Tuning a minibinder against a YkgJ family protein

Our starting design was a 91-residue minibinder, modelled with its second and third helices and nearby loops resting against a YkgJ family cysteine cluster protein from Spirochaetales. Nothing was measured at the bench: the structures and all changes in binding were computed.

The target sequence: MQQKDISPFYADGLHFSCTQCSACCRFDPGFVFLSETDVNCLARALDLTYTDFIEVYCRWIPAGGGYEQLSLKERSNYDCIFWKNGCSVYESRPLQCRTYPFWSSIVLTEESWKAVKAECPGIDRGQWHSKEEIEDQLRKREQNPIVVRRR

The starting binder: SLRKKSIKKVEKFLKKLEKALKKGAKNGGRIIIVDEEGEKILNPRDAYEYAFGFMDELAEYLEEEELYDFEEEIVDLFKEQFEYYPFPDQQ

Here is the predicted structure of the unmutated complex.
Amino acid sequence: MQQKDISPFYADGLHFSCTQCSACCRFDPGFVFLSETDVNCLARALDLTYTDFIEVYCRWIPAGGGYEQLSLKERSNYDCIFWKNGCSVYESRPLQCRTYPFWSSIVLTEESWKAVKAECPGIDRGQWHSKEEIEDQLRKREQNPIVVRRR
Amino acid sequence: SLRKKSIKKVEKFLKKLEKALKKGAKNGGRIIIVDEEGEKILNPRDAYEYAFGFMDELAEYLEEEELYDFEEEIVDLFKEQFEYYPFPDQQ
């Protein structure tokens, strides 16, 4: 998927456990993009329709070419809209959040992996994740594309 | 014409944006853009929204296809400098 002829740097697996430090949910979390499955899961957890969840909790981010991608809202201090002394929807977290840090951009090289260590104390600690487990996480992201709309 | 003036404004903005993104990528993601209101220090997410806000202000003066092409250039500029496009929620 990412590498053609060479074993990935994570071939022997990686260590990671979420310490729930909330750094990824707070202050400058970036965009939290949602798949259709994420919206369905969150809407169900919050007893909302698909459409009502989008209207209340989401906003559309320009993606070029006349398309927009669906993201969660955030507060003015950049906290995720679901941050309330912890993630209030932790068991129903979007796929982006649930697969962190096993994203294609992060596991691309040893350098990209080490770069997130400064911000996430769970990197290189805790549970071992095999190559196959990591690749399953990457595949889940590919199989669940972000919701898009035309502008 | 207003269209030709707007195209020139966009082209000028894209050059300024490219320079600001290159510098910002080397300076911890602190992107500095100067406009009529003064100097702005933006993180990559806010810079992305700023760039599309600039395009929104000019959208009515451009052909639809021109607008979309310029927007794709903006996306490409960010992708070139920031490896986690489309901006996952980590920094």
């Amino acid at each position: 998927m990412q590498q053609k002829d060479i074993s990935p740097f994570y071939a022997d697996g990686l260590h990671f456990s979420c310490t729930q430090c909330s750094a990824c949910c707070r202050f400058d979390p970036g965009f939290v993009f949602l798949s259709e499955t994420d919206v369905n899961c969150l809407a169900r957890a919050l007893d909302l329709t698909y459409t009502d969840f989008i209207e209340v909790y989401c906003r559309w981010i320009p993606a070029g070419g006349g398309y927009e991608q669906l993201s969660l809202k955030e507060r003015s201090n950049y906290d995720c809209i679901f941050w309330k002394n912890g993630c209030s929807v932790y068991e129903s977290r979007p796929l982006q959040c649930r697969t962190y840090p096993f994203w294609s951009s992060i596991v691309l090289t040893e350098e990209s992996w080490k770069a997130v260590k400064a911000e996430c104390p769970g990197i290189d600690r805790g549970q071992w994740h095999s190559k196959e487990e990591i690749e399953d996480q990457l595949r889940k992201r590919e199989q669940n594309p972000i919701v898009v709309r035309r502008r | 014409s207003l269209r030709k003036k707007s195209i020139k404004k966009v082209e000028k903005f894209l050059k300024k944006l490219e320079k600001a993104l290159k510098k910002g990528a080397k300076n911890g993601g602190r992107i500095i853009i100067v406009d009529e209101e003064g100097e702005k220090i933006l993180n990559p997410r806010d810079a992305y929204e700023y760039a599309f806000g600039f395009m929104d202000e000019l959208a009515e003066y451009l052909e639809e296809e021109e607008l979309y092409d310029f927007e794709e250039e903006i996306v490409d500029l960010f992708k070139e400098q920031f490896e986690y496009y489309p901006f996952p929620d980590q920094q």

On the binder's second helix, Arg45 and Glu49 formed salt bridges with target Glu74 and Arg59, respectively, while Tyr48 and Phe52 covered target Phe31 and Pro62. The third helix lay along the target's glycine loop, Gly64 to Gly66. Every mutation was made in the binder, and each candidate was compared with the baseline, the best design up to that point.

We began with glutamate in place of Arg45, and predicted affinity decreased. The arginine had lain against target Gly30, Phe31 and Tyr78 while pairing with Glu74. The candidate could not be placed reliably, but reversing the charge plausibly turned an attraction into a repulsion.

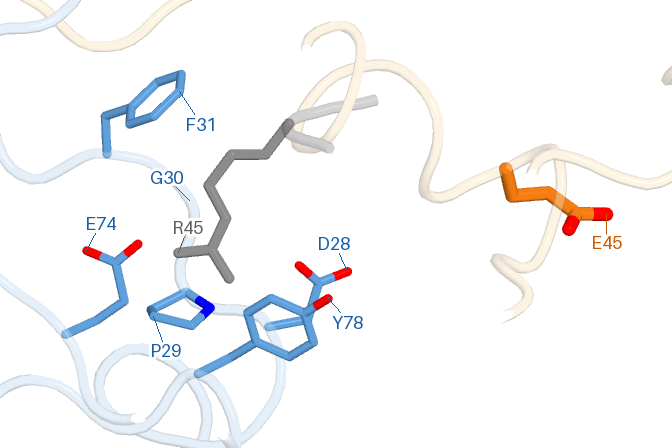
Glutamate (orange) in place of Arg45 (gray), overlaid on the baseline pose, with target residues including Phe31, Glu74 and Tyr78 in blue. In every panel, a dashed line is a polar contact in that particular model; some don't hold up in repeat predictions, and the text doesn't count them.

With isoleucine in place of Asp89, predicted affinity decreased sharply. This loop aspartate had only grazed target Trp103, and the candidate's position was uncertain, so the contacts did not explain the loss.

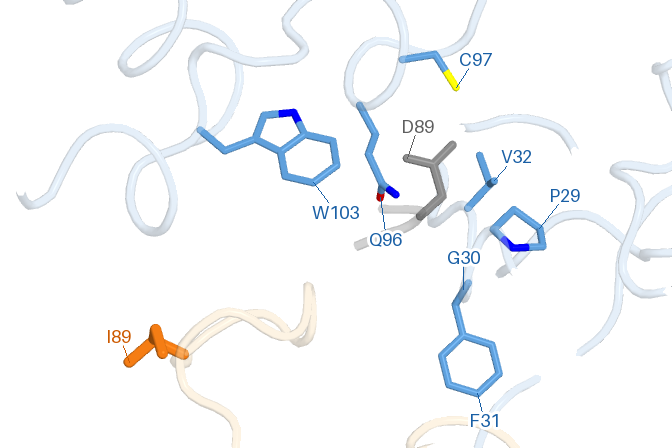
Isoleucine in place of Asp89, overlaid on the baseline pose near target Gln96 and Trp103.

Alanine in place of Arg45, together with leucine in place of Pro86, brought a large decrease in predicted affinity. No dependable complex emerged. Alanine could not supply the salt bridge to target Glu74, while replacing the proline, which had brushed target Phe31 and Phe33, may have loosened the binder's loop.

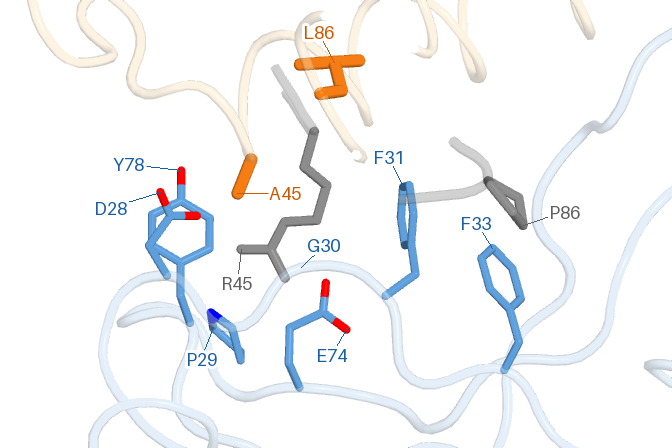
Alanine in place of Arg45 and leucine in place of Pro86, overlaid on the baseline pose near target Phe31, Phe33 and Glu74.

Next came tyrosine in place of Glu72 and arginine in place of Gln91, and predicted affinity decreased steeply. The glutamate had rested on target Gly64 and Gly65; the glutamine had no regular partner. A bulky ring might fit poorly against that loop, though with paired mutations and no trustworthy placement, this remained a guess.

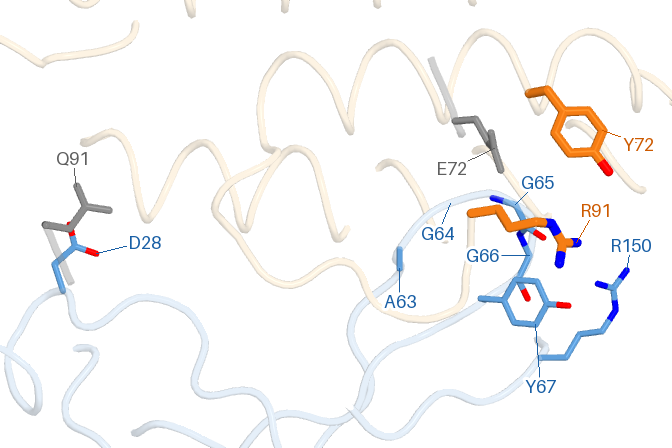
Tyrosine in place of Glu72 and arginine in place of Gln91, overlaid on the baseline pose near target Gly64, Gly65 and Tyr67.

Tyrosine in place of Glu49, with isoleucine in place of Pro88, decreased predicted affinity. The binding arrangement was unresolved. Losing the glutamate's salt bridge to target Arg59 could have mattered, as could disturbing the proline's fit against target Gln96 and Trp103.

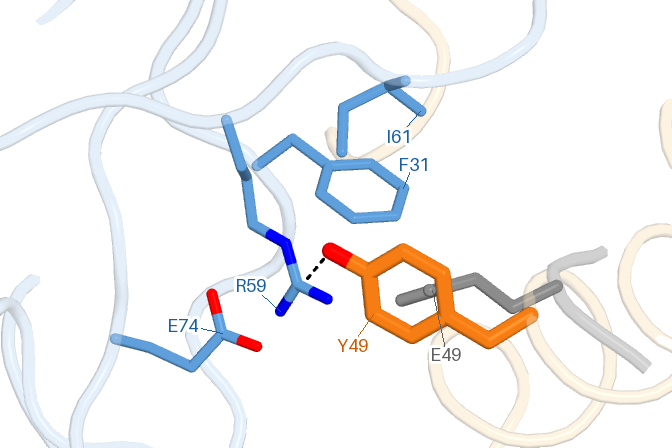
Tyrosine in place of Glu49, with target Phe31, Arg59 and Glu74.

When valine stood in place of Tyr48, predicted affinity decreased greatly. The tyrosine had pressed against target Phe31 and hydrogen-bonded to the backbone of Pro62. The new contacts were uncertain, but valine, short and lacking a hydroxyl, was probably unable to span both sites.

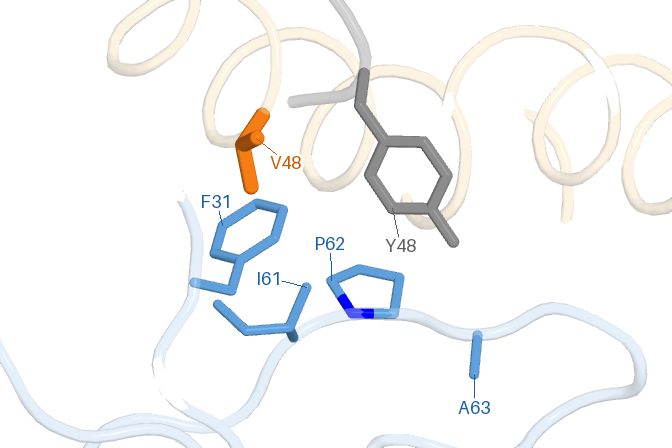
Valine in place of Tyr48, overlaid on the baseline pose near target Phe31 and Pro62.

A candidate with glutamine in place of both Phe52 and Glu72 showed a large decrease in predicted affinity. The old side chains had met target Pro62 and the glycine loop, respectively; the new ones could not be located with confidence. Aromatic rings stack well on proline, making the lost phenylalanine a reasonable, unproven suspect.

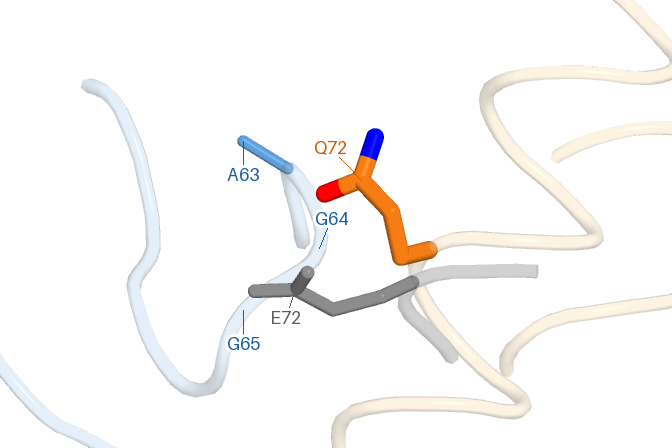
Glutamine in place of Glu72, with target Ala63, Gly64 and Gly65.

Lysine in place of Asn43 and arginine in place of Glu71 together decreased predicted affinity substantially. The asparagine had touched target Asp28, and the glutamate had formed a salt bridge with target Arg151. No convincing arrangement was found, perhaps because that bridge gave way to facing positive charges.

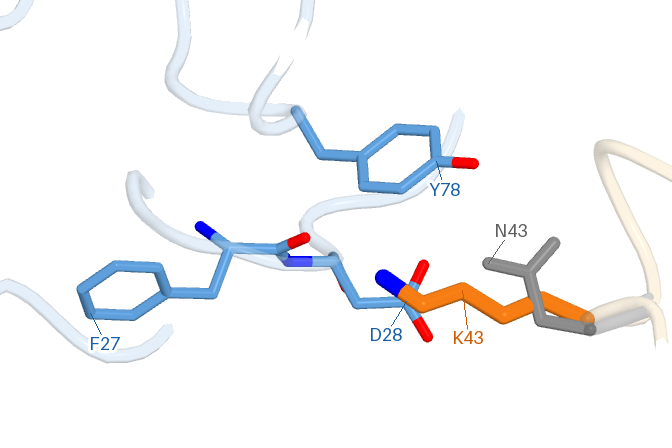
Lysine in place of Asn43, overlaid on the baseline pose near target Asp28 and Tyr78.

For proline in place of Arg45 with arginine in place of Glu83, predicted affinity decreased heavily. Glu83 had made no lasting target contact, and the candidate's placement was unclear. Like the other replacements for Arg45, proline removed the positive partner for target Glu74, a likely contributor.

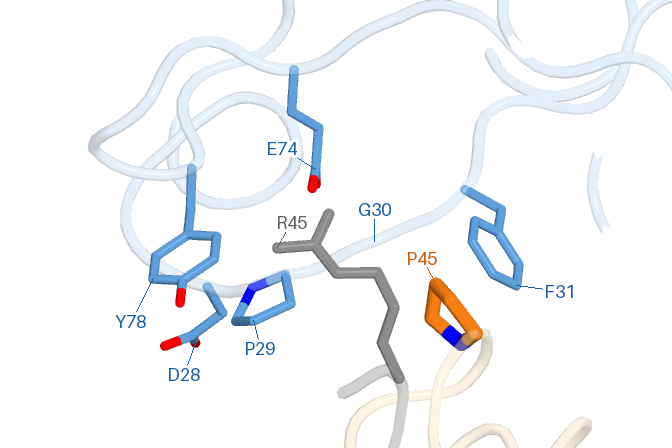
Proline in place of Arg45, with target Phe31, Glu74 and Tyr78.

With asparagine in place of Glu72, predicted affinity increased. Where glutamate had simply leaned on target Gly64 and Gly65, asparagine hydrogen-bonded to the Gly65 backbone. Glycines leave their backbone accessible, and a short amide apparently suited it. This candidate became the baseline.

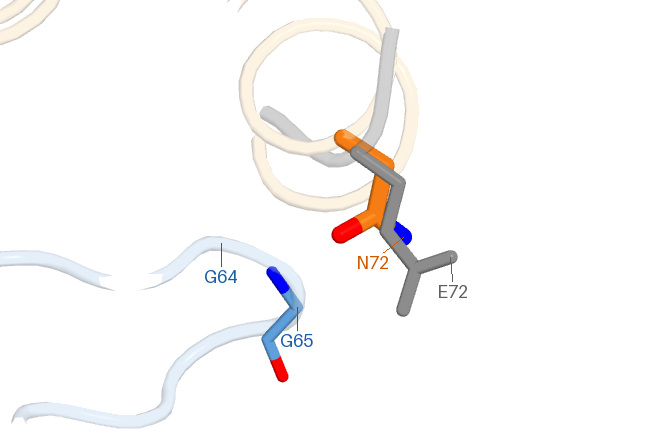
Asparagine in place of Glu72, with target Gly64 and Gly65.

Leucine in place of Tyr68 left predicted affinity essentially unchanged. Tyrosine had covered target Gly65 and Gly66, whereas leucine reached only Gly65. Elsewhere, binder Pro88 picked up target Phe31, and binder Gln90 lost target Ile146. The ring seemed dispensable here, but the baseline kept its tyrosine.

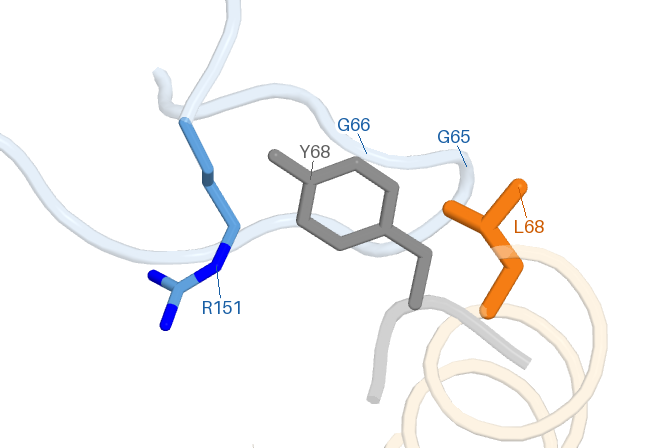
Leucine in place of Tyr68, with target Gly65, Gly66 and Arg151.

Arginine in place of Glu71, this time alone, produced a steep decrease in predicted affinity. The glutamate had touched target Gly64 and paired with Arg151. Although the new complex was poorly defined, the result supported a need for complementary charge there.

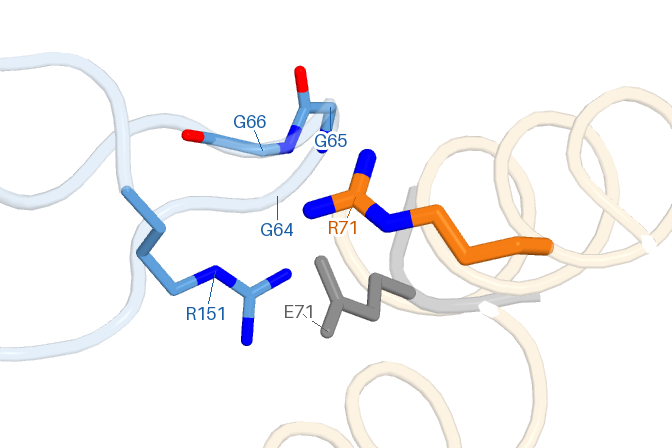
Arginine in place of Glu71, overlaid on the baseline pose near target Gly64 and Arg151.

Then came aspartate in place of Phe52, and predicted affinity decreased markedly. The ring had sat on target Pro62. No reliable geometry emerged for aspartate, but a small charged group was presumably a poor cover for that nonpolar surface.

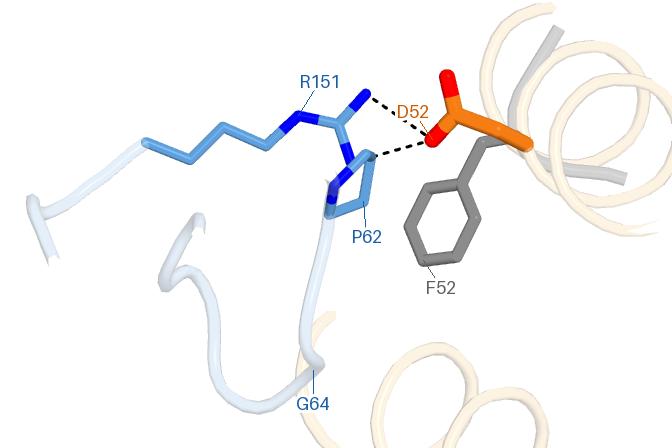
Aspartate in place of Phe52, with target Pro62, Gly64 and Arg151.

Isoleucine in place of Asp46, combined with tryptophan in place of Asp56, increased predicted affinity. Isoleucine stayed against target Tyr78 but gave up the hydrogen bond. Asp56 had only skimmed target Arg151 in the baseline, whereas tryptophan lay against both Arg151 and Pro62. Binder Tyr85 also gained a hydrogen bond to the backbone of target Asp28. The broad ring offered a plausible explanation, though neither mutation was tested alone. Both entered the baseline.

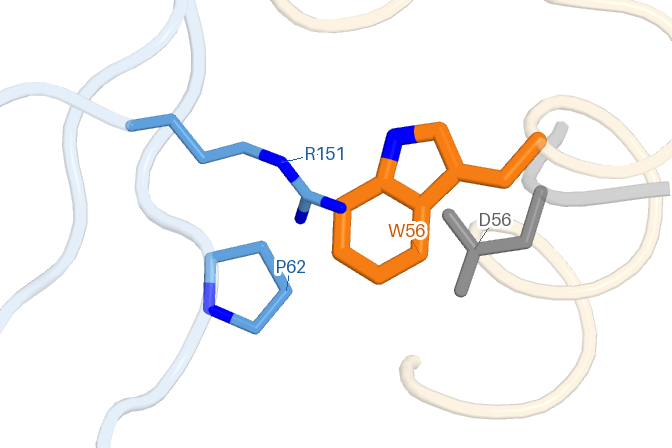
Tryptophan in place of Asp56, with target Pro62 and Arg151.

With aspartate back in place of Ile46 and proline in place of Glu83, predicted affinity increased. The hydrogen bond to target Tyr78 returned, while proline made only glancing contact with target Ser105. Nearby, binder Tyr84, Tyr85 and Pro86 settled against target Ala115, Phe31 and Gly30, respectively. The backbone bond from Tyr85 was lost, as was the packing of binder Arg45 on target Gly30 and binder Pro88 on target Gln96. Proline may have stiffened the loop usefully, but its effect could not be separated from the aspartate's. Both were kept.

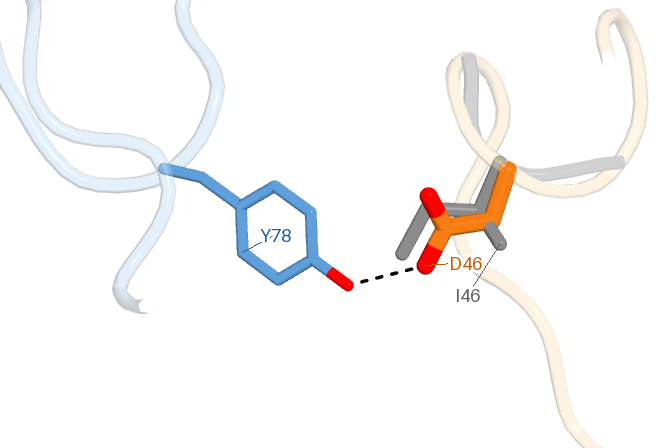
Aspartate in place of Ile46, with target Tyr78.

Isoleucine in place of both Tyr48 and Asn72 caused a large decrease in predicted affinity. Position 48 still touched target Phe31 but lost Pro62, hydrogen bond included, and position 72 lost its hold on the glycine loop. Hydrogen bonds from binder Tyr68 to target Arg150 and binder Glu71 to target Gly66 also vanished, along with binder Phe87's contact with target Phe31. Isoleucine's lack of a polar group probably contributed, and the baseline stood.

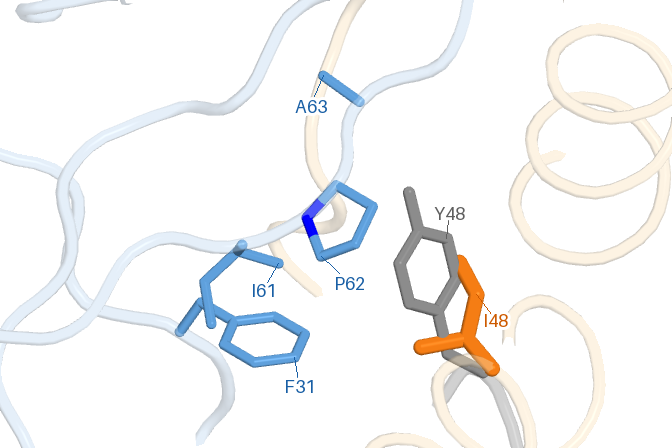
Isoleucine in place of Tyr48, with target Phe31, Ile61 and Pro62.

The best design overall therefore carried tryptophan in place of Asp56, asparagine in place of Glu72 and proline in place of Glu83. Its predicted affinity was greatly increased over the start, and its interface was modelled with confidence.

Its sequence: SLRKKSIKKVEKFLKKLEKALKKGAKNGGRIIIVDEEGEKILNPRDAYEYAFGFMWELAEYLEEEELYDFENEIVDLFKEQFPYYPFPDQQ

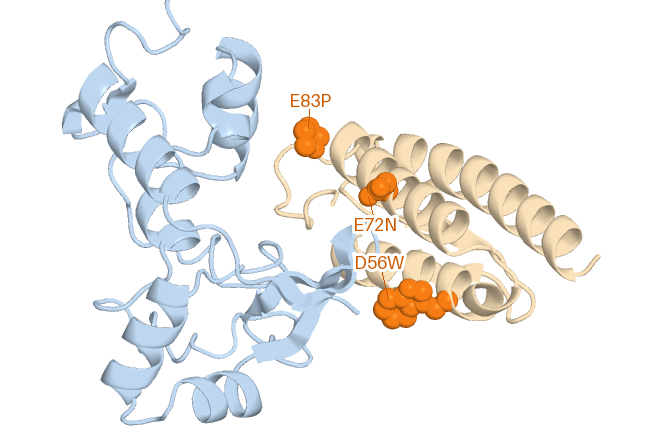
The whole final complex, with the target pale blue, the binder pale orange and side chains that differ from the start as orange spheres.

So what did this target want from a binder? The predictions favored aromatic side chains around target Phe31 and Pro62: tyrosine at binder position 48, phenylalanine at 52 and, less certainly, tryptophan at 56. They favored matched charges, with binder Arg45 facing target Asp28 and Glu74, binder Glu71 facing target Arg151, and probably binder Glu49 facing target Arg59. Short hydrogen-bonding groups suited position 72, beside the target's glycine loop, and perhaps position 46, beside target Tyr78. In the binder's tail, the predictions supported keeping Asp89 and possibly using proline at 83, while position 68 on the third helix tolerated leucine. What they argued against was reversing the charge at 45 or 71, shrinking the aromatics at 48 or 52, and giving up hydrogen bonds to the target's backbone.